Student: Which surface of the target does this nanobody cover? The target is a DUF4878 domain-containing protein from the FCB group of bacteria.

Target sequence: MRSPVALRGRLAVPAVILALLAGCGGSDGASGAVKEFAEAMSDSSYQQAWDLLTPESQDWFDSTATVLHRFGWTESEQAVTELMGGMTEEEFLSLTGRDIFTRMVGDAEDVHNLSTSIRSVSYPDSLVGVVVVRTEDGPQEIIVRKIGGEWRIDLTSLIPPVRGG

Starting nanobody: QVQLVESGGGLVQAGGSLRLSCAASGFNPRVSVVHWYRQAPGKEREWVAAILPFFGVTHYADSVKGRFTISRDNAKNTVYLQMNSLKPEDTAVYYCNVEAFINARTVIFYWGQGTQVTVSS

Predicted complex (target, then binder):
């Protein structure tokens, strides 16, 4: 039974138009990538989910790990704990971009429900899909990019804003 | 072409405050670390502070901890250095340095021209 607060009172009037466009997009397209990603996350198949990310998204996480390691455990411990939960120094020293992705994205409730939360798909051009999903905070856009014939999730637009230093 | 412009330097009495700015243009890195460095006359350039690309993670040299605060405004593509409780030893040219990641293994560094900070006793 759903809470009345979960309803934003918005109907997706463009859904008819988007359905017509999605019929031209082939079998799975951008929404298929989002569904595969959600299934991989639900199965705790984090390598599979990671492989569905754009190279730019992967580089963001890998570069973050590189920077954290360069500053070291003593300087990074407080920020890492606040952002990714507690870890040991041993875990920190072996931290990878995929580990950061897993800790920040893997336990998000909205990620596990993505395949059932898709409200619409649109294609502003042949290489970009916009998948709108329903979340507890309202609709969110997931950018999906076609790279080398594969649709991949672009997480760079979903990275939280920088908190004050 | 990337340009970094520092501003906000000047002459200030000991115990005073200044806020330096580093504004970037022609620059849209997906991941960057922004540093402040300083160089006093006759001394080697020394690292002061850094702000990492996500979550506002910051680091400081021991000589400035508790007095200086680095922050970033991504909307303005600008990084700030708030300098409080200034000492004559803080007198230096302050440089903004951007460490831009092309990918996880490739980094390009960009430097600003510097801004002079003079702390009188």
């Amino acid at each position: 039974m759903r809470s009345p607060v979960a309803l934003r009172g918005r109907l997706a009037v463009p859904a008819v138009i988007l359905a017509l466009l999605a019929g031209c997009g082939g079998s799975d397209g951008a929404s298929g990538a989002v569904k595969e990603f959600a299934e991989a996350m639900s199965d705790s198949s984090y390598q599979q989910a990671w492989d569905l990310l754009t190279p730019e998204s992967q580089d963001w996480f890998d570069s973050t790990a590189t920077v954290l390691h360069r500053f070291g455990w003593t300087e990074s411990e407080q920020a890492v704990t606040e952002l990714m939960g507690g870890m040991t120094e041993e875990e920190f020293l072996s931290l990878t971009g995929r580990d950061i992705f897993t800790r920040m994205v893997g336990d998000a409730e909205d990620v596990h429900n993505l395949s059932t939360s898709i409200r619409s798909v649109s294609y502003p051009d042949s290489l970009v899909g916009v998948v709108v999903v329903r979340t507890e905070d309202g609709p969110q856009e997931i950018i999906v990019r076609k790279i080398g014939g594969e649709w991949r999730i672009d997480l760079t637009s979903l990275i939280p804003p920088v908190r004050g230093g | 072409q990337v340009q970094l412009v520092e501003s906000g330097g000047g002459l200030v009495q000991a115990g005073g405050s200044l806020r330096l700015s580093c504004a970037a243009s022609g620059f849209n890195p997906r991941v960057s670390v922004v540093h402040w460095y300083r160089q006093a006359p006759g001394k080697e350039r020394e690292w002061v502070a850094a702000i990492l690309p996500f979550f506002g993670v910051t680091h400081y040299a021991d000589s400035v901890k508790g007095r200086f605060t680095i922050s970033r405004d991504n909307a303005k593509n600008t990084v700030y250095l708030q300098m409080n409780s200034l000492k004559p030893e803080d007198t230096a040219v302050y440089y903004c340095n951007v460490e831009a990641f092309i990918n996880a293994r490739t980094v390009i560094f960009y430097w600003g021209q510097g801004t002079q900070v003079t702390v009188s006793s």

Tutor: It covers a mostly helical face, where the target's Trp60, Val67 and Phe71 offer hydrophobic surface, flanked by charged Glu56, Arg70 and Glu75. Numbering is sequential along each chain, not by an antibody scheme. Every structure and outcome here is computed, with no experimental check. Each step mutates the template, meaning the best design so far.

Student: Is the variant with R30G and I102L predicted to be the better binder?

Tutor: No, it is predicted comparable, so the template stays. Arg30 in CDR1 forms a salt bridge with the target's Glu56, which glycine cannot make, while Ile102 in CDR3 has no stable contact. The variant's placement is uncertain, so the tie says little about that bridge.

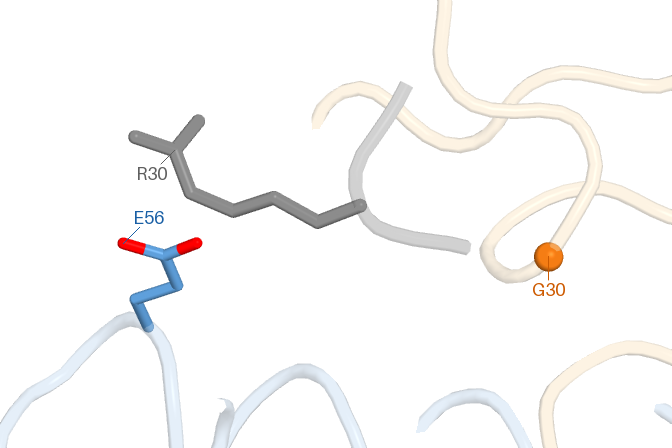
R30G near the target's Glu56, with the variant laid onto the earlier pose, the old side chain gray, the new one orange and target residues blue. The close-ups each come from a single predicted structure, whose polar contacts are dashed; some don't hold up in repeat predictions, and the text doesn't count them.

Student: Do F54L and A104P together gain or lose affinity?

Tutor: They gain predicted affinity, and both enter the template. In CDR2, Phe54 meets only the target's Trp60, whereas leucine also reaches Phe61, Thr64 and Met104. In CDR3, Ala104 grazes the target's Asp59, Asp62 and Ser63, whereas proline rests against both aspartates. Closer packing may outweigh the loss of the binder's Arg30 salt bridge, but neither mutation can be credited alone.

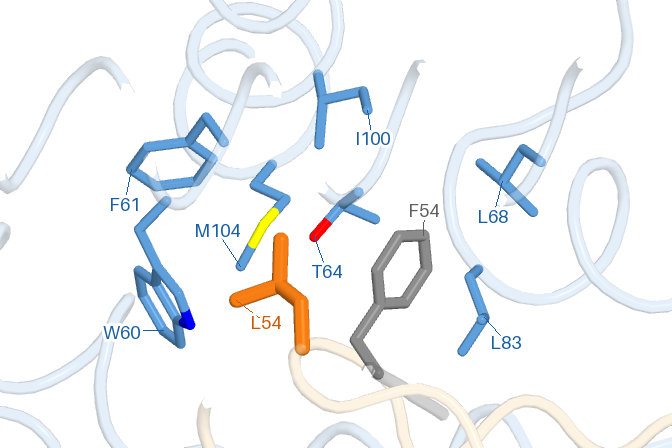
F54L among target residues including Trp60, Phe61, Thr64 and Met104.

Student: Is H35Y a favourable change?

Tutor: It is predicted to be neutral, and is not kept. His35 in CDR1 only brushes the target's Arg70 and Phe71. The longer tyrosine hydrogen-bonds to the first and leans on the second, yet these contacts bring no clear benefit.

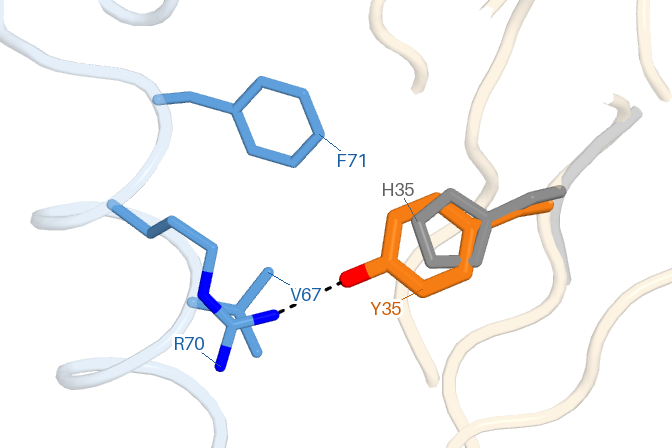
H35Y beside the target's Val67, Arg70 and Phe71.

Student: With L54E, would you call the binder stronger or weaker?

Tutor: Much stronger, by prediction, and this becomes the template. Of leucine's four target partners, glutamate retains only Trp60, and the pose shifts. The binder's Arg30 regains its bridge to Glu56 and its Val31 meets Ser63 and Thr64, while its Trp47 leaves Phe71 and its His59 loses contacts at Glu75 and Ser76. The gain may come from this repositioning, since glutamate's own contacts do not explain it.

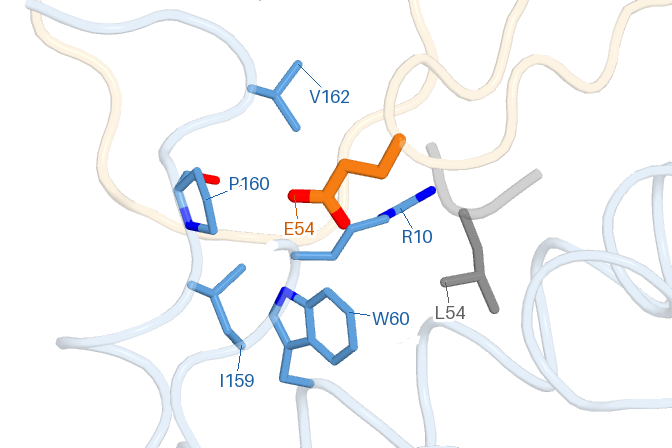
L54E near the target's Trp60, Ile159 and Val162, with the old binder laid onto the new pose.

Student: If we make L52W and P53L, do we lose affinity?

Tutor: Yes, predicted affinity falls, so both are dropped. Leu52 in CDR2 nestles against the target's Val67, Leu68 and Phe71, and tryptophan adds Thr64. Pro53 has no stable contact, and leucine there just grazes the target's Val162. Meanwhile the binder's Arg30 trades its salt bridge for other contacts, and its Val31 and Phe55 each lose a partner. Extra bulk or the loss of proline's rigidity may unsettle the loop.

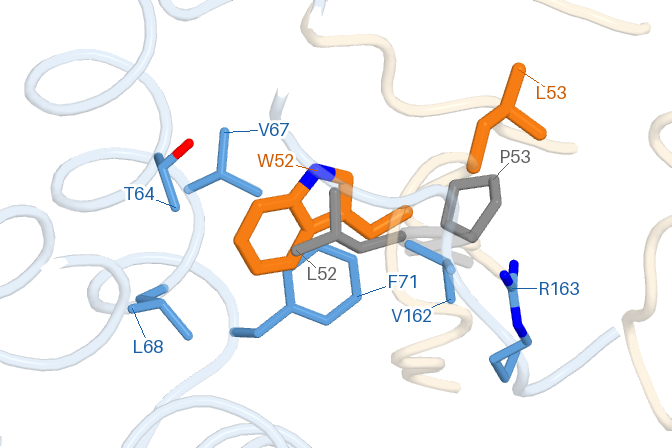
L52W and P53L with target residues including Val67, Leu68, Phe71 and Val162.

Student: Is the variant with V31L and L52P predicted to bind better?

Tutor: No, it is predicted far worse, and the template stands. Val31 in CDR1 sits against the target's Trp60, Ser63 and Thr64, and Leu52 covers the hydrophobic patch around Val67. The variant cannot be placed reliably. Leucine might crowd the first site, or proline might distort CDR2.

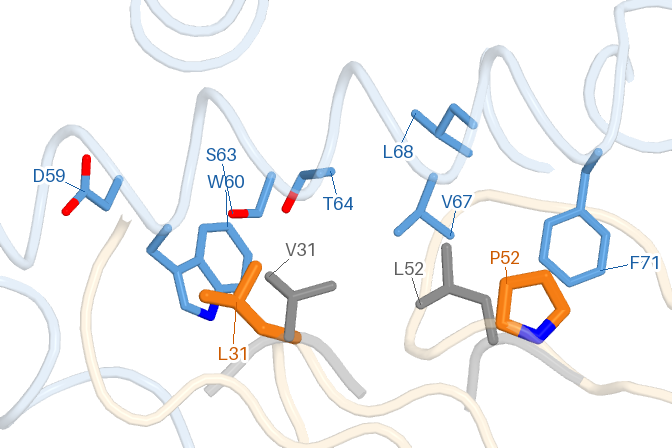
V31L and L52P near the target's Trp60, Thr64, Val67 and Phe71, with the variant laid onto the earlier pose.

Student: Does E54F gain or lose affinity?

Tutor: It loses a great deal of predicted affinity and is discarded. Both side chains touch the target's Trp60, but the pose shifts. The binder's Arg30 loses Glu56, its Val31 loses Thr64 and its Val33 loses Phe71. Its framework makes new contacts, including a salt bridge from Lys65 to the target's Glu75, but its Asp62 also approaches that negative charge. The bulky ring may favour a poorer seating.

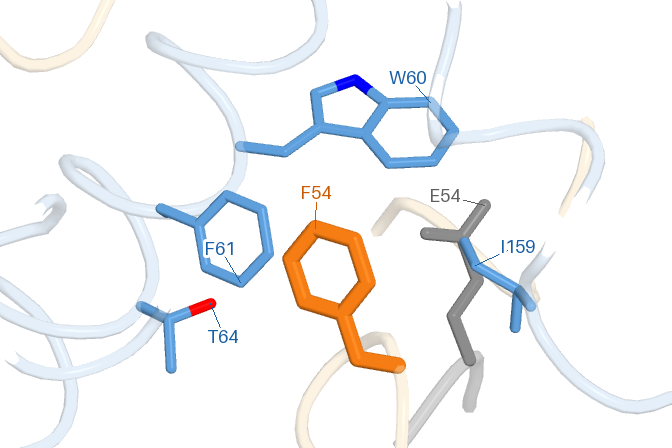
E54F near the target's Trp60, Phe61 and Thr64, with the old binder laid onto the new pose.

Student: Are F27I and V57A favourable together?

Tutor: No, they are predicted to be strongly unfavourable, and neither stays. Phe27 in CDR1 has no lasting contact, and isoleucine merely skims the target's Arg163. Val57 in CDR2 spans the target's Phe71, Glu75 and Ser76, while alanine reaches only Phe71. The binder's Ala50 also loses Phe71, and its Arg30 bridge breaks. Thinner packing is a plausible cause, though F27I may contribute.

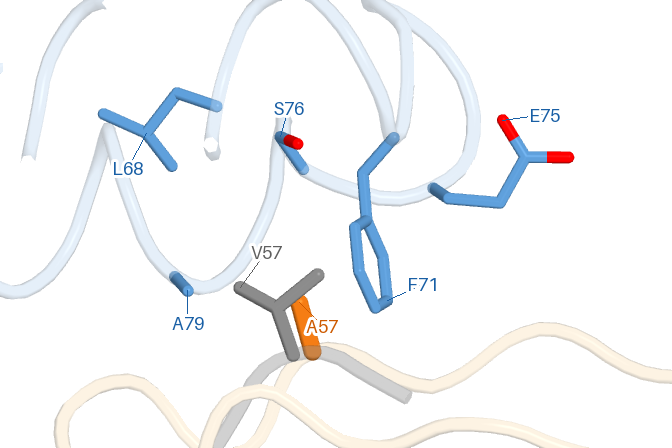
V57A beside target residues including Phe71, Glu75 and Ser76.

Student: Would H59W with E99W make a stronger or weaker binder?

Tutor: Far weaker in the prediction, so we keep the template. His59 in CDR2 touches the target's Phe71 and hydrogen-bonds to Glu75, while Glu99 in CDR3 forms a salt bridge with the target's Arg70. No dependable pose emerges for the variant. Two large rings may not fit, and tryptophan cannot replace the negative charge.

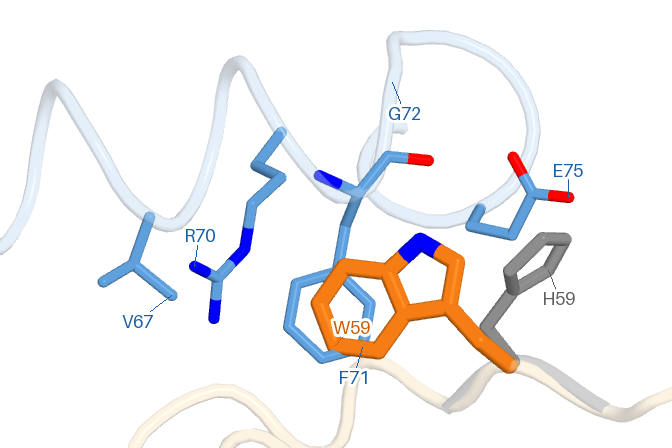
H59W near the target's Arg70, Phe71 and Glu75, with the variant laid onto the earlier pose.

Student: If we make P29N, do we lose affinity?

Tutor: No, predicted affinity holds, and the template is unchanged. Pro29 in CDR1 rests on Thr156 in a target loop, and asparagine hydrogen-bonds to that residue's backbone instead. It looks like an even trade.

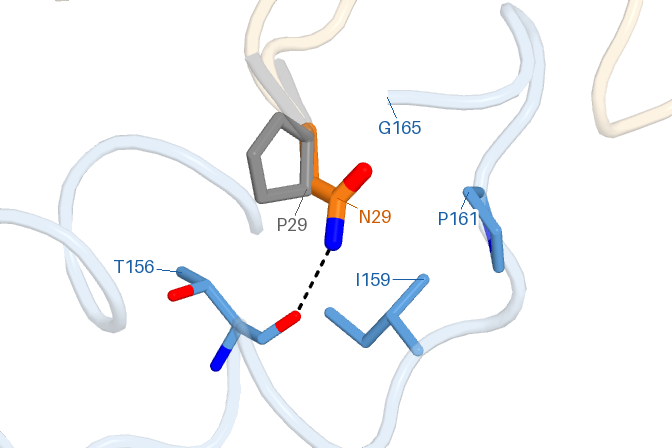
P29N with target residues including Thr156, Ile159 and Pro161.

Student: Is the variant with F27Y and I51P predicted to be better?

Tutor: No, it is predicted far worse and is set aside. The binder's Phe27 has no stable contact, and its Ile51 only brushes the target's Phe71, so lost contacts explain little. The variant's pose is unreliable. Proline lacks a backbone NH and could disrupt the strand entering CDR2, but this pair does not isolate it.

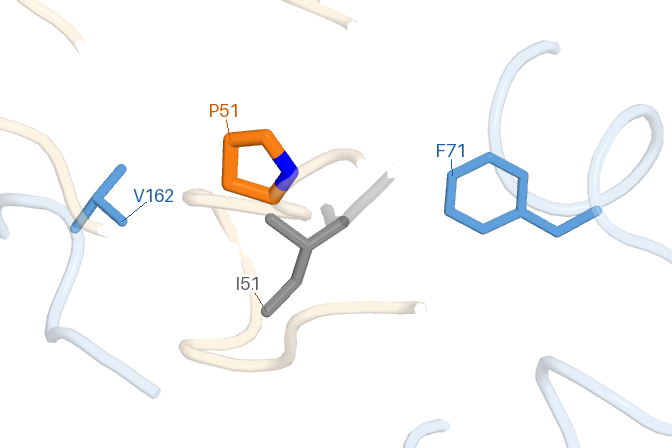
I51P with the target's Phe71 and Val162.

Student: Does L52K gain or lose affinity?

Tutor: It loses predicted affinity heavily, so leucine stays. Lysine still meets the target's Val67 and Phe71, but swaps Leu68 for Thr64. The binder's Ala50 loses Phe71, its Val31 loses Thr64, and its Arg30 exchanges the salt bridge for other contacts. A charged group probably suits this hydrophobic patch poorly, as it must give up water to sit there.

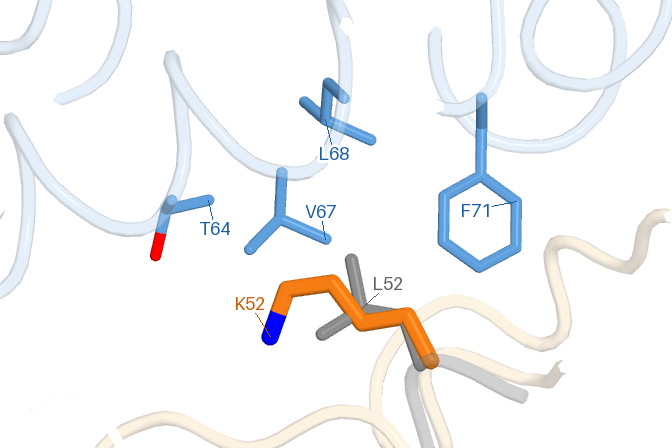
L52K against the target's Thr64, Val67, Leu68 and Phe71.

Student: Is F101L favourable?

Tutor: It comes out neutral in the prediction, and is not carried forward. Phenylalanine and leucine at this CDR3 position both lie against the target's Ser63 and Val67, suggesting that the aromatic ring is dispensable.

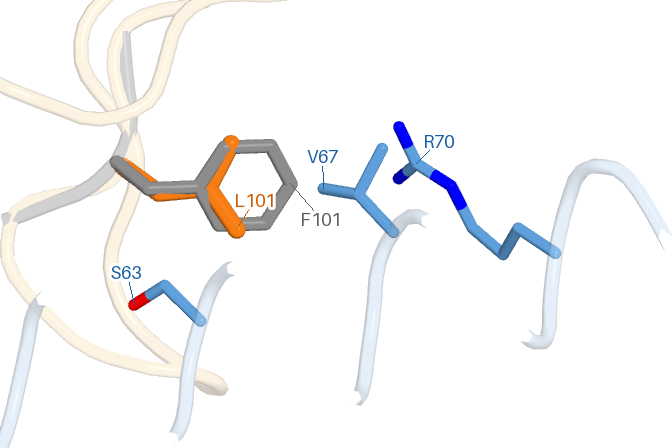
F101L beside the target's Ser63, Val67 and Arg70.

Student: Would F27Y with E54I give a stronger or weaker binder?

Tutor: Stronger, as predicted, and both join the template. Tyr27, like phenylalanine, makes no lasting target contact, and Ile54, like glutamate, touches the target's Trp60. The pose shifts, costing the binder its Arg30 salt bridge, Val31's contact with Thr64 and His59's hydrogen bond to Glu75. The contacts do not explain the gain, and either mutation could be responsible. Still, position 54 apparently needs no charge, and Tyr27 is tolerated here.

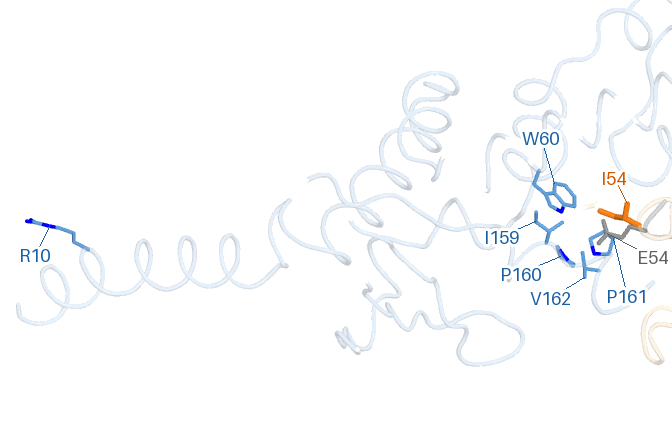
E54I with target residues including Trp60, Ile159 and Val162.

Student: If we make V31D, do we lose affinity?

Tutor: Yes, predicted affinity falls sharply, so valine remains. It lies against the target's Trp60 and Ser63, whereas aspartate ends up near the target's Glu56 in a different pose. Lost hydrophobic contact and repulsion between negative charges probably both matter.

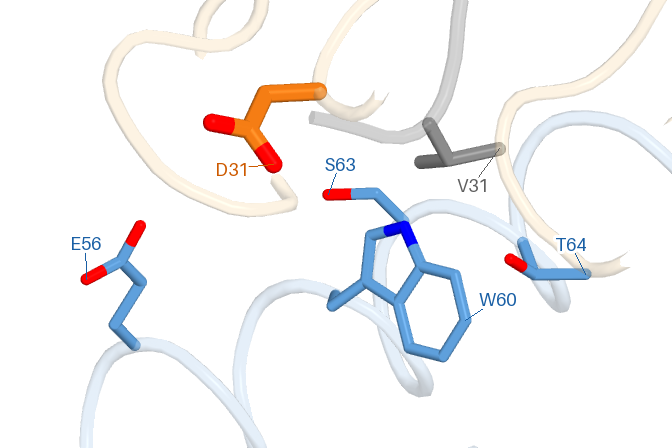
V31D with the target's Glu56, Trp60, Ser63 and Thr64.

Student: Is the variant with I51V and T58M predicted to bind better?

Tutor: No, it is predicted comparable, and neither mutation is kept. Before and after, CDR2 position 51 just grazes the target's Phe71, and position 58 grazes Phe71 and Glu75. Such marginal contacts seem to leave room for these changes.

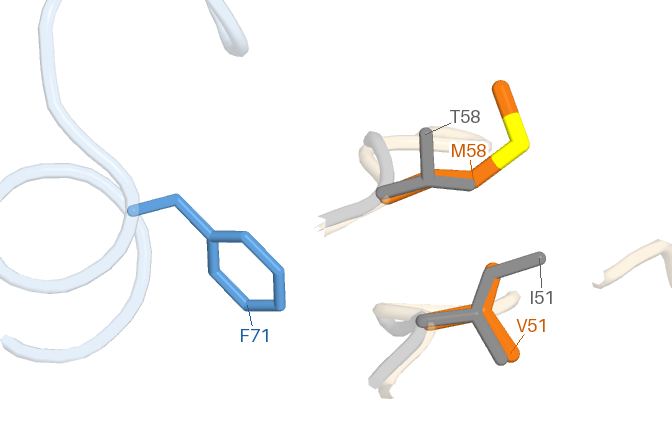
T58M and I51V near the target's Phe71.

Student: Which design is best overall?

Tutor: The one carrying F27Y, F54I and A104P. It is predicted to bind far better than the start, with a confidently modelled interface.

Final nanobody: QVQLVESGGGLVQAGGSLRLSCAASGYNPRVSVVHWYRQAPGKEREWVAAILPIFGVTHYADSVKGRFTISRDNAKNTVYLQMNSLKPEDTAVYYCNVEAFINPRTVIFYWGQGTQVTVSS

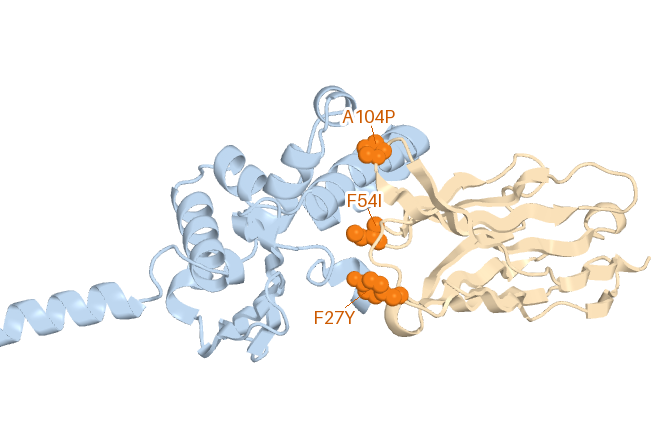
The final complex, with the target pale blue, the binder pale orange and side chains that differ from the start as orange spheres.

Student: So what does this target want from a binder?

Tutor: The predictions favour hydrophobic coverage of its helical face. The binder's Val33, Ala50, Leu52, Val57 and His59 surround the target's Phe71, with leucine preferred to lysine at 52. Its Phe55 reaches the target's Leu68, Ala79, Leu83 and Met84, and either phenylalanine or leucine at 101 covers Val67. Against the target's Trp60, they favour valine at 31 and glutamate or isoleucine at 54, the latter seen only with Tyr27. At the edge, the binder's Glu99 pairs with the target's Arg70 and its Pro104 rests on Asp62, while its Arg30 salt bridge appears optional.

They disfavour aspartate at binder position 31, lysine at 52 and phenylalanine at 54. Proline at 51 or 52, tryptophan at 52, 59 or 99, and alanine at 57 are also suspect, though each appears only alongside another mutation.